# Minibinder design against Mediator subunit 8

The target is Mediator of RNA polymerase II transcription subunit 8 from Sordariales, possibly a single domain of it.

Target sequence: MASNHPTQAQPAKDSAQQEEEKLEDALYHLNQLHLQLRRLRSALPRMLEPLNTKQPSPEAMYAAFMQSVDSTTKELGSFRDALGSPETKAIWNRVNASQKRDPKGIKQWRAVDDPFWGDPDRKRMKTE

Starting binder: NSLIDAVEELMKDIKKAPAKFARVIERRKERKRGGPPPDDEEEVEEEIKEIRRDLRRAVRRFLRFVDN

In silico complex, binder last:
């Protein structure tokens, strides 16, 4: 494998580098889904806040509650759309193909295996 | 995908809560127009407690699904 040592720009990527970059891109996407899900875990307190706050009237409480429900529904819709996105489908198809080739090679992922897991500043490592 | 189905089910469940609240508001308006005023502050509070309970149940069910 050619390296990017100081005397040359890297003119092309080999197959192993392309595979590693696709894995990193998939982990980036899975991290984004994880962050969305983590935010959804607080959805109950956020929806209930208007009901737990003193309001001038039941009508005012209803208006605030409607806003909180609408916001949470939008977050859920965004998560649903991300789960059905082409990026997620591509990851799923890749997992299925890998499972058919080497069913024993698939092991349960753990957060300790990815140093960037849960990092909102994670950089996307993209090439085509 | 069962996770997409779980998200859609949660969305349906949380949308029911505003409809329940809207019915409480409508009943309150009808009482003001057509009859002696009951103590609707306690009734409104009990409906709100039920709404909180229903939402807690729906979100817990979703989170148990996700964590399994």
């Amino acid at each position: 494998m050619a390296s990017n040592h100081p005397t040359q720009a890297q003119p092309a990527k080999d197959s192993a580098q392309q595979e590693e970059e696709k894995l990193e891109d998939a982990l980036y996407h899975l991290n984004q889904l994880h962050l969305q899900l983590r935010r959804l875990r607080s959805a109950l307190p956020r929806m209930l806040e208007p009901l737990n706050t003193k309001q001038p009237s039941p009508e005012a409480m209803y208006a605030a509650f409607m806003q909180s429900v609408d916001s949470t529904t939008k977050e859920l819709g965004s998560f649903r759309d991300a789960l059905g996105s082409p990026e997620t489908k591509a990851i799923w198809n890749r997992v299925n193909a890998s499972q058919k080739r080497d069913p024993k090679g698939i092991k349960q992922w753990r957060a300790v295996d990815d140093p960037f897991w849960g990092d909102p500043d994670r950089k996307r490592m993209k090439t085509e | 995908n069962s996770l997409i189905d779980a998200v859609e089910e949660l969305m349906k469940d949380i949308k029911k809560a505003p409809a329940k609240f809207a019915r409480v508001i409508e009943r309150r308006k009808e009482r003001k127009r057509g009859g002696p005023p009951p103590d609707d502050e306690e009734e409104v509070e009990e409906e709100i407690k039920e709404i909180r309970r229903d939402l807690r149940r729906a979100v817990r069910r979703f989170l148990r699904f996700v964590d399994n």

All structures and binding effects here are a prediction model's estimates, presumably reasonable but never measured.

## 1. V59L and V66A

Once V59L and V66A enter the starting binder, the predicted interaction weakens sharply. The valines, on the binder's second helix, touch target L44 and L37 respectively, but the variant cannot be placed reliably. Leucine may crowd one site, or alanine underfill the other.

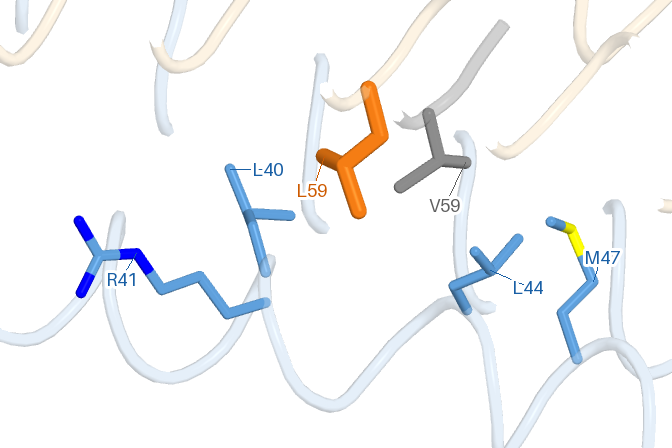
V59L near target R41, L44 and M47, with the old side chain gray, the new one orange and target residues blue. In every panel, a dashed line is a polar contact in that particular model; only those that persist from model to model count as bonds in the text.

## 2. A17V and L55A

When A17V and L55A are introduced, predicted binding is weakened. The original residues meet target F65 from the binder's first and second helices. The variant's position is uncertain, though adding bulk on one side and removing it on the other may spoil the fit around that ring.

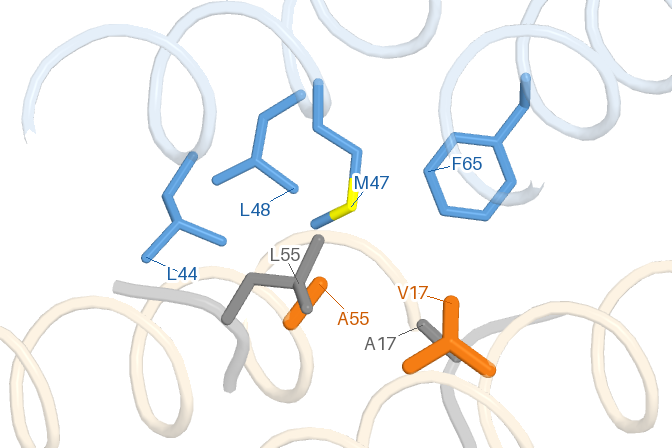
L55A and A17V with target M47, L48 and F65.

## 3. L10F and A17V

For the L10F and A17V variant, predicted affinity declines steeply. Binder L10 rests against target L76 and A17 against target F65, and no dependable complex emerges after both grow. Crowding is plausible, but A17V is never tested alone.

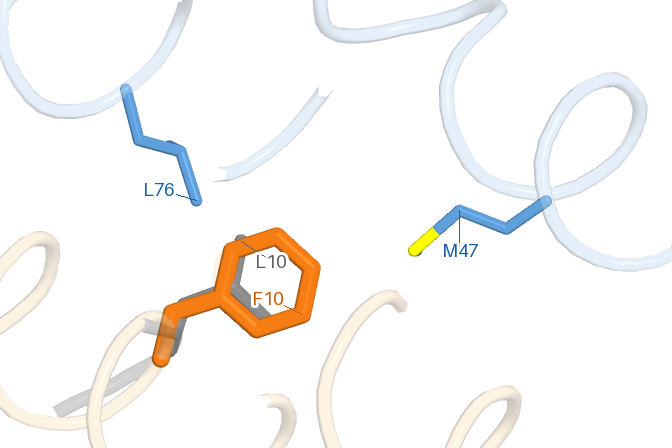
L10F beside target M47 and L76.

## 4. R28M and I48T

Once R28M and I48T are introduced, the modelled interaction weakens. Binder M28 still touches target P58 but loses arginine's salt bridge to target E59. Binder I48 lies against target L51 and M61, whereas the smaller, polar threonine only grazes M61. Binder F21 also loses target F65, suggesting looser hydrophobic packing.

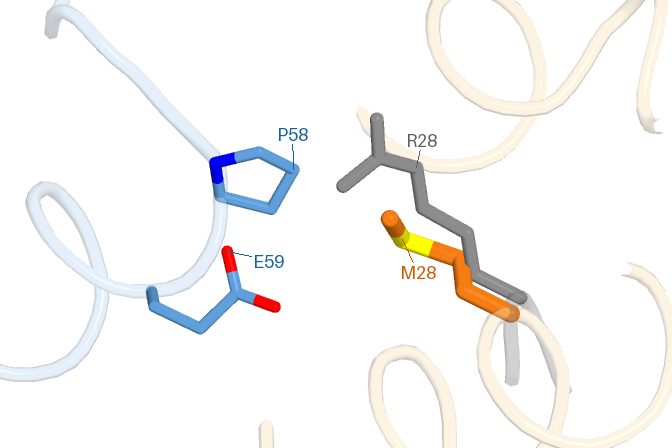
R28M beside target P58 and E59.

## 5. I25N

With I25N, binding is predicted to weaken. On the binder's first helix, I25 lies against target P58 and E59, while the asparagine variant has no reliable placement. A short polar amide probably covers the proline less well, and it is also less suited to a helix.

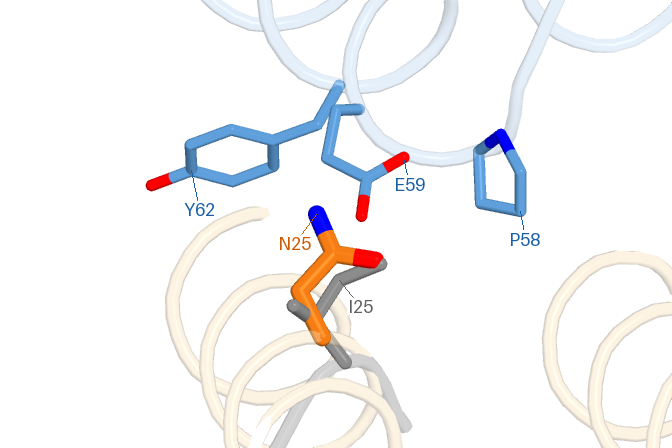
I25N near target P58, E59 and Y62.

## 6. M11R and F21Q

For the M11R and F21Q variant, computed affinity drops sharply. Binder M11 covers target L76 and G77, and F21 nestles among target L51, M61, Y62 and F65. The new arrangement is unresolved, but charged or polar groups likely suit these oily surfaces poorly.

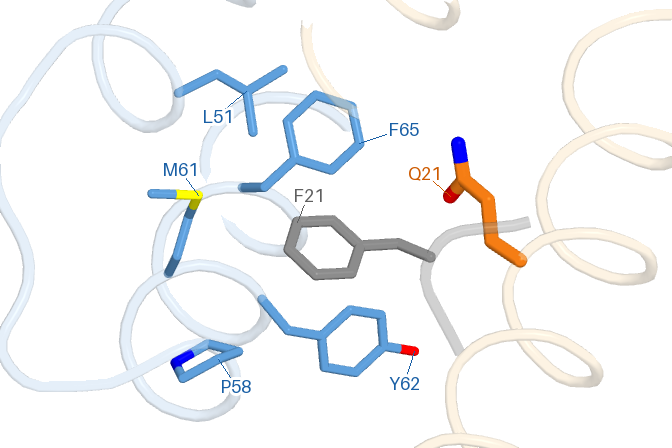
F21Q among target L51, M61, Y62 and F65, with the variant superimposed on the earlier design's pose.

## 7. V44S and F62W

Once V44S and F62W are introduced, the predicted interaction becomes much weaker. Binder V44 only brushes target P58, F62 has no consistent partner, and the variant cannot be positioned confidently. These contacts do not explain so large a loss.

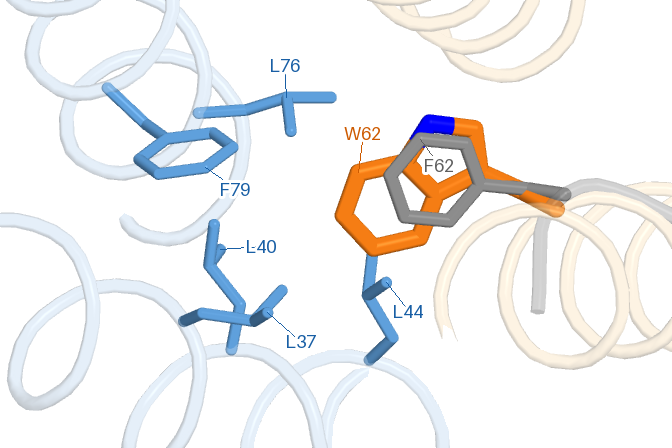
F62W near target L37, L44, L76 and F79.

## 8. R28Y and V66I

When R28Y and V66I are introduced, predicted binding is improved. Binder I66 keeps valine's contact with target L37 and also reaches target R41. Binder Y28 gives up arginine's contact with target P58 and salt bridge to E59, so that bridge appears dispensable. Isoleucine's extra reach may help, though neither change is isolated. Both are carried forward.

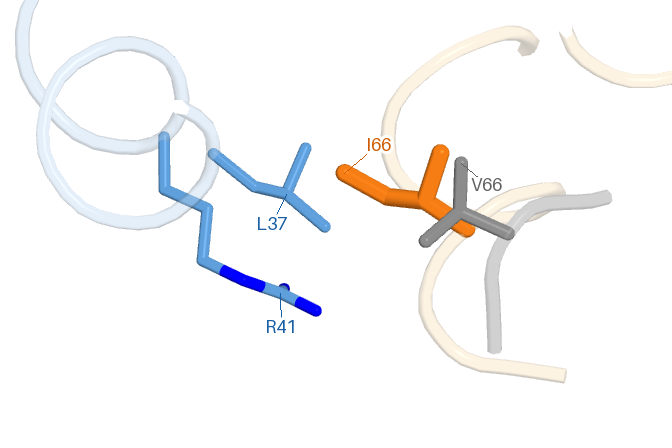
V66I beside target L37 and R41.

## 9. E8D

For the E8D variant, predicted affinity improves. Glutamate on the binder's first helix merely lies against target R80, while aspartate adds a salt bridge, and binder I4 now touches R80 too. The shorter side chain seems to position the same charge better. D8 joins the best design so far.

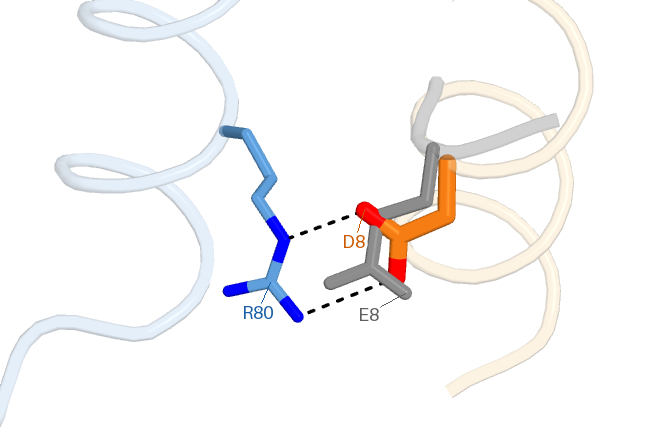
E8D beside target R80.

## 10. D67T

Once D67T is introduced, the computed interaction weakens. Near the binder's C-terminus, D67 forms a salt bridge with target R41, whereas neutral threonine holds no lasting contact. Losing the charge pair is the likely cost.

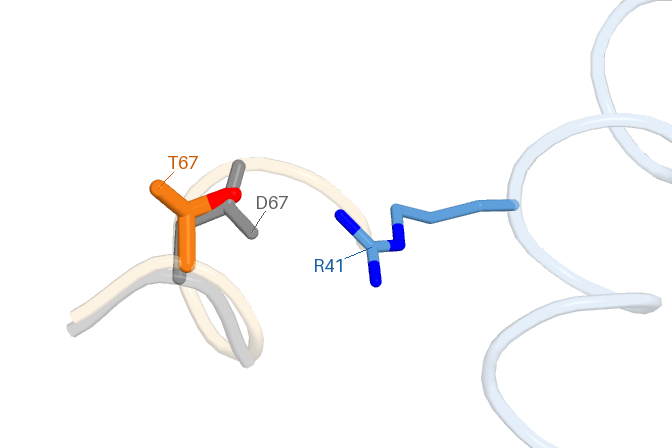
D67T beside target R41.

## 11. L3F and F62L

With L3F and F62L, predicted binding is greatly weakened. In the best design so far, binder L3 touches target L83 and F62 now touches target L44. The variant yields no trustworthy complex. Both sites stay hydrophobic, which suggests that size and shape matter in at least one.

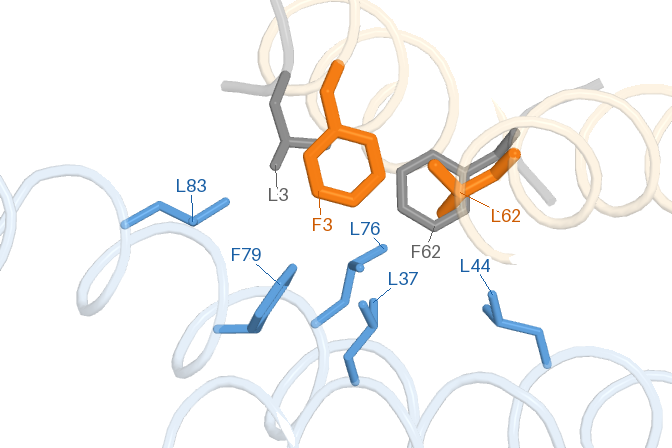
L3F and F62L with target L37, L44, F79 and L83.

## 12. L3I and K29Q

For the L3I and K29Q variant, modelled affinity improves. Binder I3 preserves the contact with target L83, and Q29 hydrogen-bonds to target E59, which lysine only touches. Binder I66 loses its contact with target R41. The hydrogen bond may contribute, but so may isoleucine's different branching. Both changes are kept.

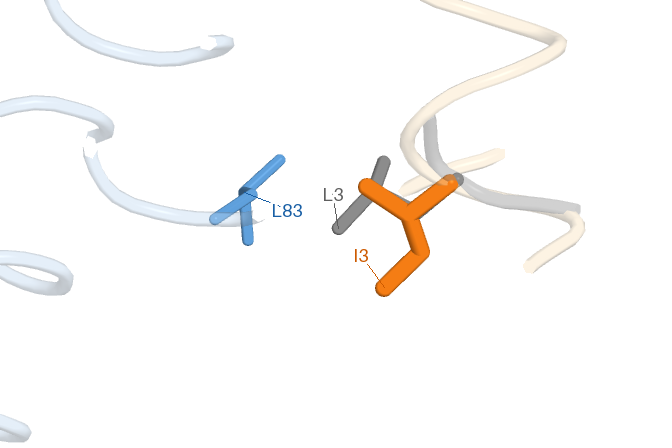
L3I beside target L83.

## 13. D39E

Once D39E is introduced, the predicted interaction persists essentially unaltered. Neither acid in this binder loop engages the target consistently. Binder R52 gains a hydrogen bond to the backbone of target L51 without evident benefit, and D39 stays.

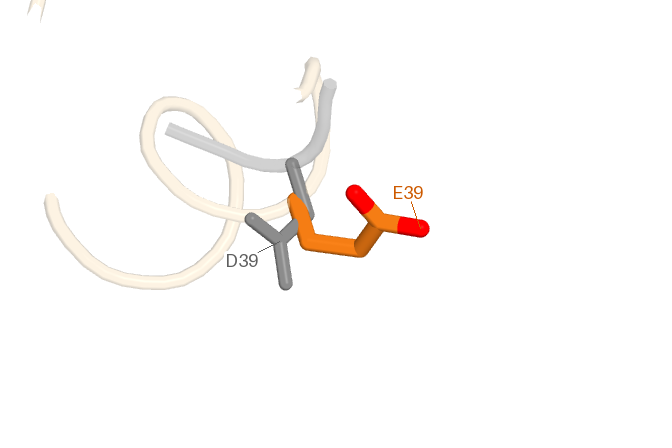
D39E, with no target residue close enough to draw.

## 14. L63D

When L63D is introduced, predicted binding is weakened. Binder L63 lies against target R41 and P45, and aspartate trades this for a salt bridge to R41. Binder M11, F62 and I66 also gain contacts with target T73, L37 and R41 respectively. These gains apparently cannot replace leucine's nonpolar cover, and binder D67 already supplies a nearby negative charge.

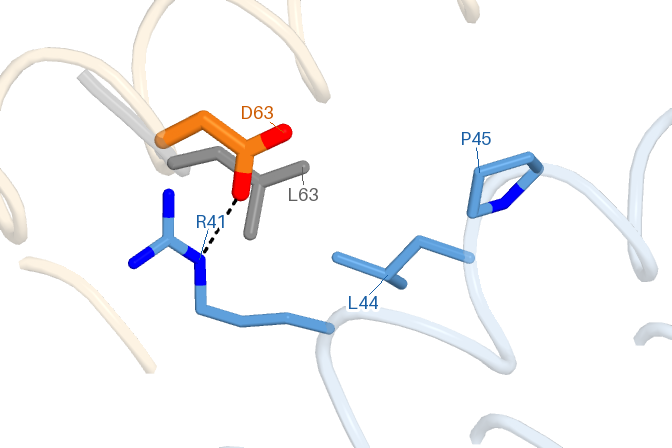
L63D near target R41, L44 and P45.

## 15. N1S and M11A

For the N1S and M11A variant, predicted affinity declines greatly. Binder position 1 has no stable partner either way. Alanine scarcely reaches target L76, which M11 covers, although binder Y28 gains target P58. A gap beside L76 is the likelier cause, but the changes are not separated.

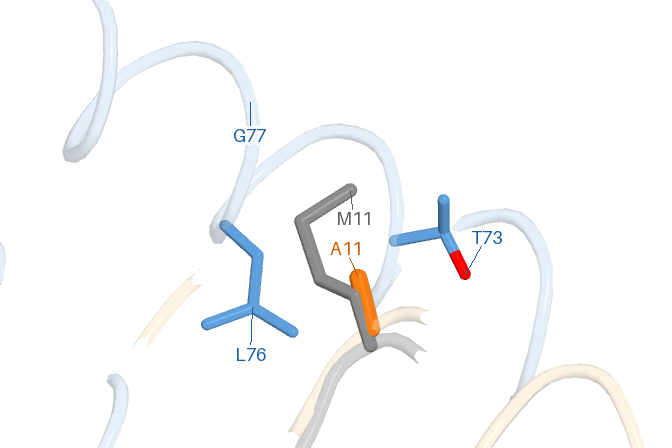
M11A near target T73, L76 and G77.

## 16. V44A and D54N

Once V44A and D54N are introduced, the modelled interaction weakens. Binder V44 by now rests on target P58, a contact alanine loses, and binder I48 slips from target M61. Binder position 54 makes no steady contact in either form. Thinner packing may be responsible, though the lost charge could matter indirectly.

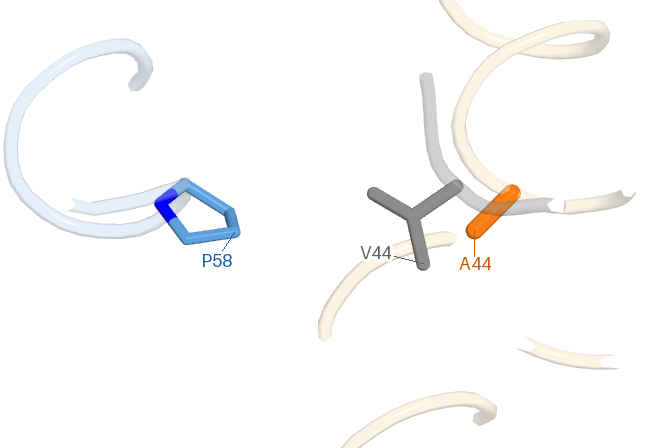
V44A beside target P58.

## 17. F21S and L63A

With F21S and L63A, binding is predicted to weaken severely. The changes remove the binder's ring from among target L51, M61, Y62 and F65, and its leucine from target R41 and P45. The variant has no credible placement, plausibly because both sites lose hydrophobic bulk.

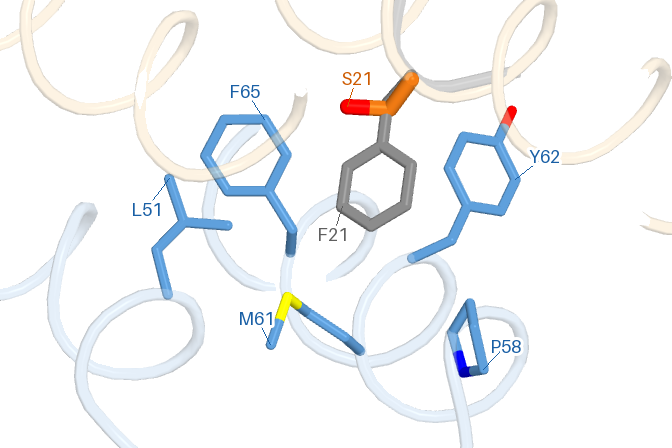
F21S among target L51, M61, Y62 and F65.

## 18. M11F and I25K

For the M11F and I25K variant, computed affinity declines. Binder F11 extends beyond target L76 to T73, G77 and R80, while binder D8 loses its packing against R80. Binder K25 keeps target E59 but exchanges P58 for Y62. Binder Y28 gains target P58 and E59, and Q29 packs against E59. The ring may disturb the R80 site, or lysine may be a poor substitute for isoleucine, as asparagine appears to be.

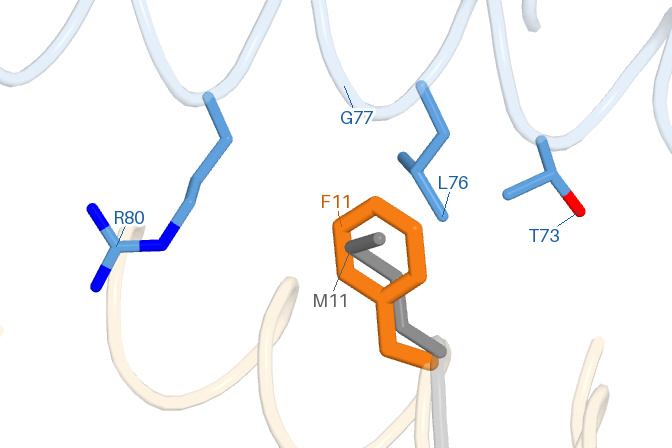
M11F near target T73, L76, G77 and R80.

## The resulting design and what the target wants

The best design overall is variant 12, carrying L3I, E8D, R28Y, K29Q and V66I. Its predicted binding is far better than the starting binder's, and its interface is modelled with confidence.

Final binder: NSIIDAVDELMKDIKKAPAKFARVIERYQERKRGGPPPDDEEEVEEEIKEIRRDLRRAVRRFLRFIDN

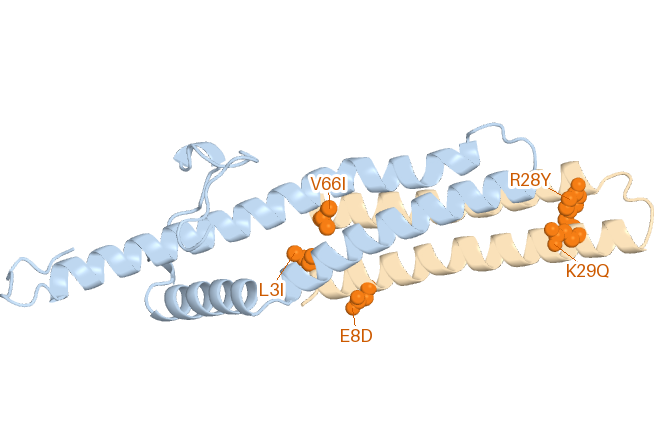
The final complex, with the target pale blue, the binder pale orange and side chains that differ from the start as orange spheres.

The predictions favor a closely fitted hydrophobic face across both binder helices. On the first, aromatic F21 sits among target L51, M61, Y62 and F65, with small A17 and P18 beside F65 and I25 against P58. Binder V7, L10 and M11 cover target L76, while I3 and I4 cover L83. On the second, aliphatic V44, I48 and L55 meet target P58, M61 and F65 respectively. Binder V59 and aromatic F62 meet target L44, L63 meets P45, and I66 meets L37.

Around this face, the predictions favor aspartates at binder positions 8 and 67, paired with target R80 and R41. Binder Q29 and R52 supply hydrogen bonds to target E59 and N52.

Single changes argue against asparagine at binder position 25, aspartate at 63 and threonine at 67. Paired changes, less conclusively, argue against shrinking or adding polarity at 11, 21, 44, 48 and 55, and against extra bulk at 10, 17 and 59. In these predictions, fit seems to matter more than additional contacts, and a new salt bridge helps where the existing packing survives.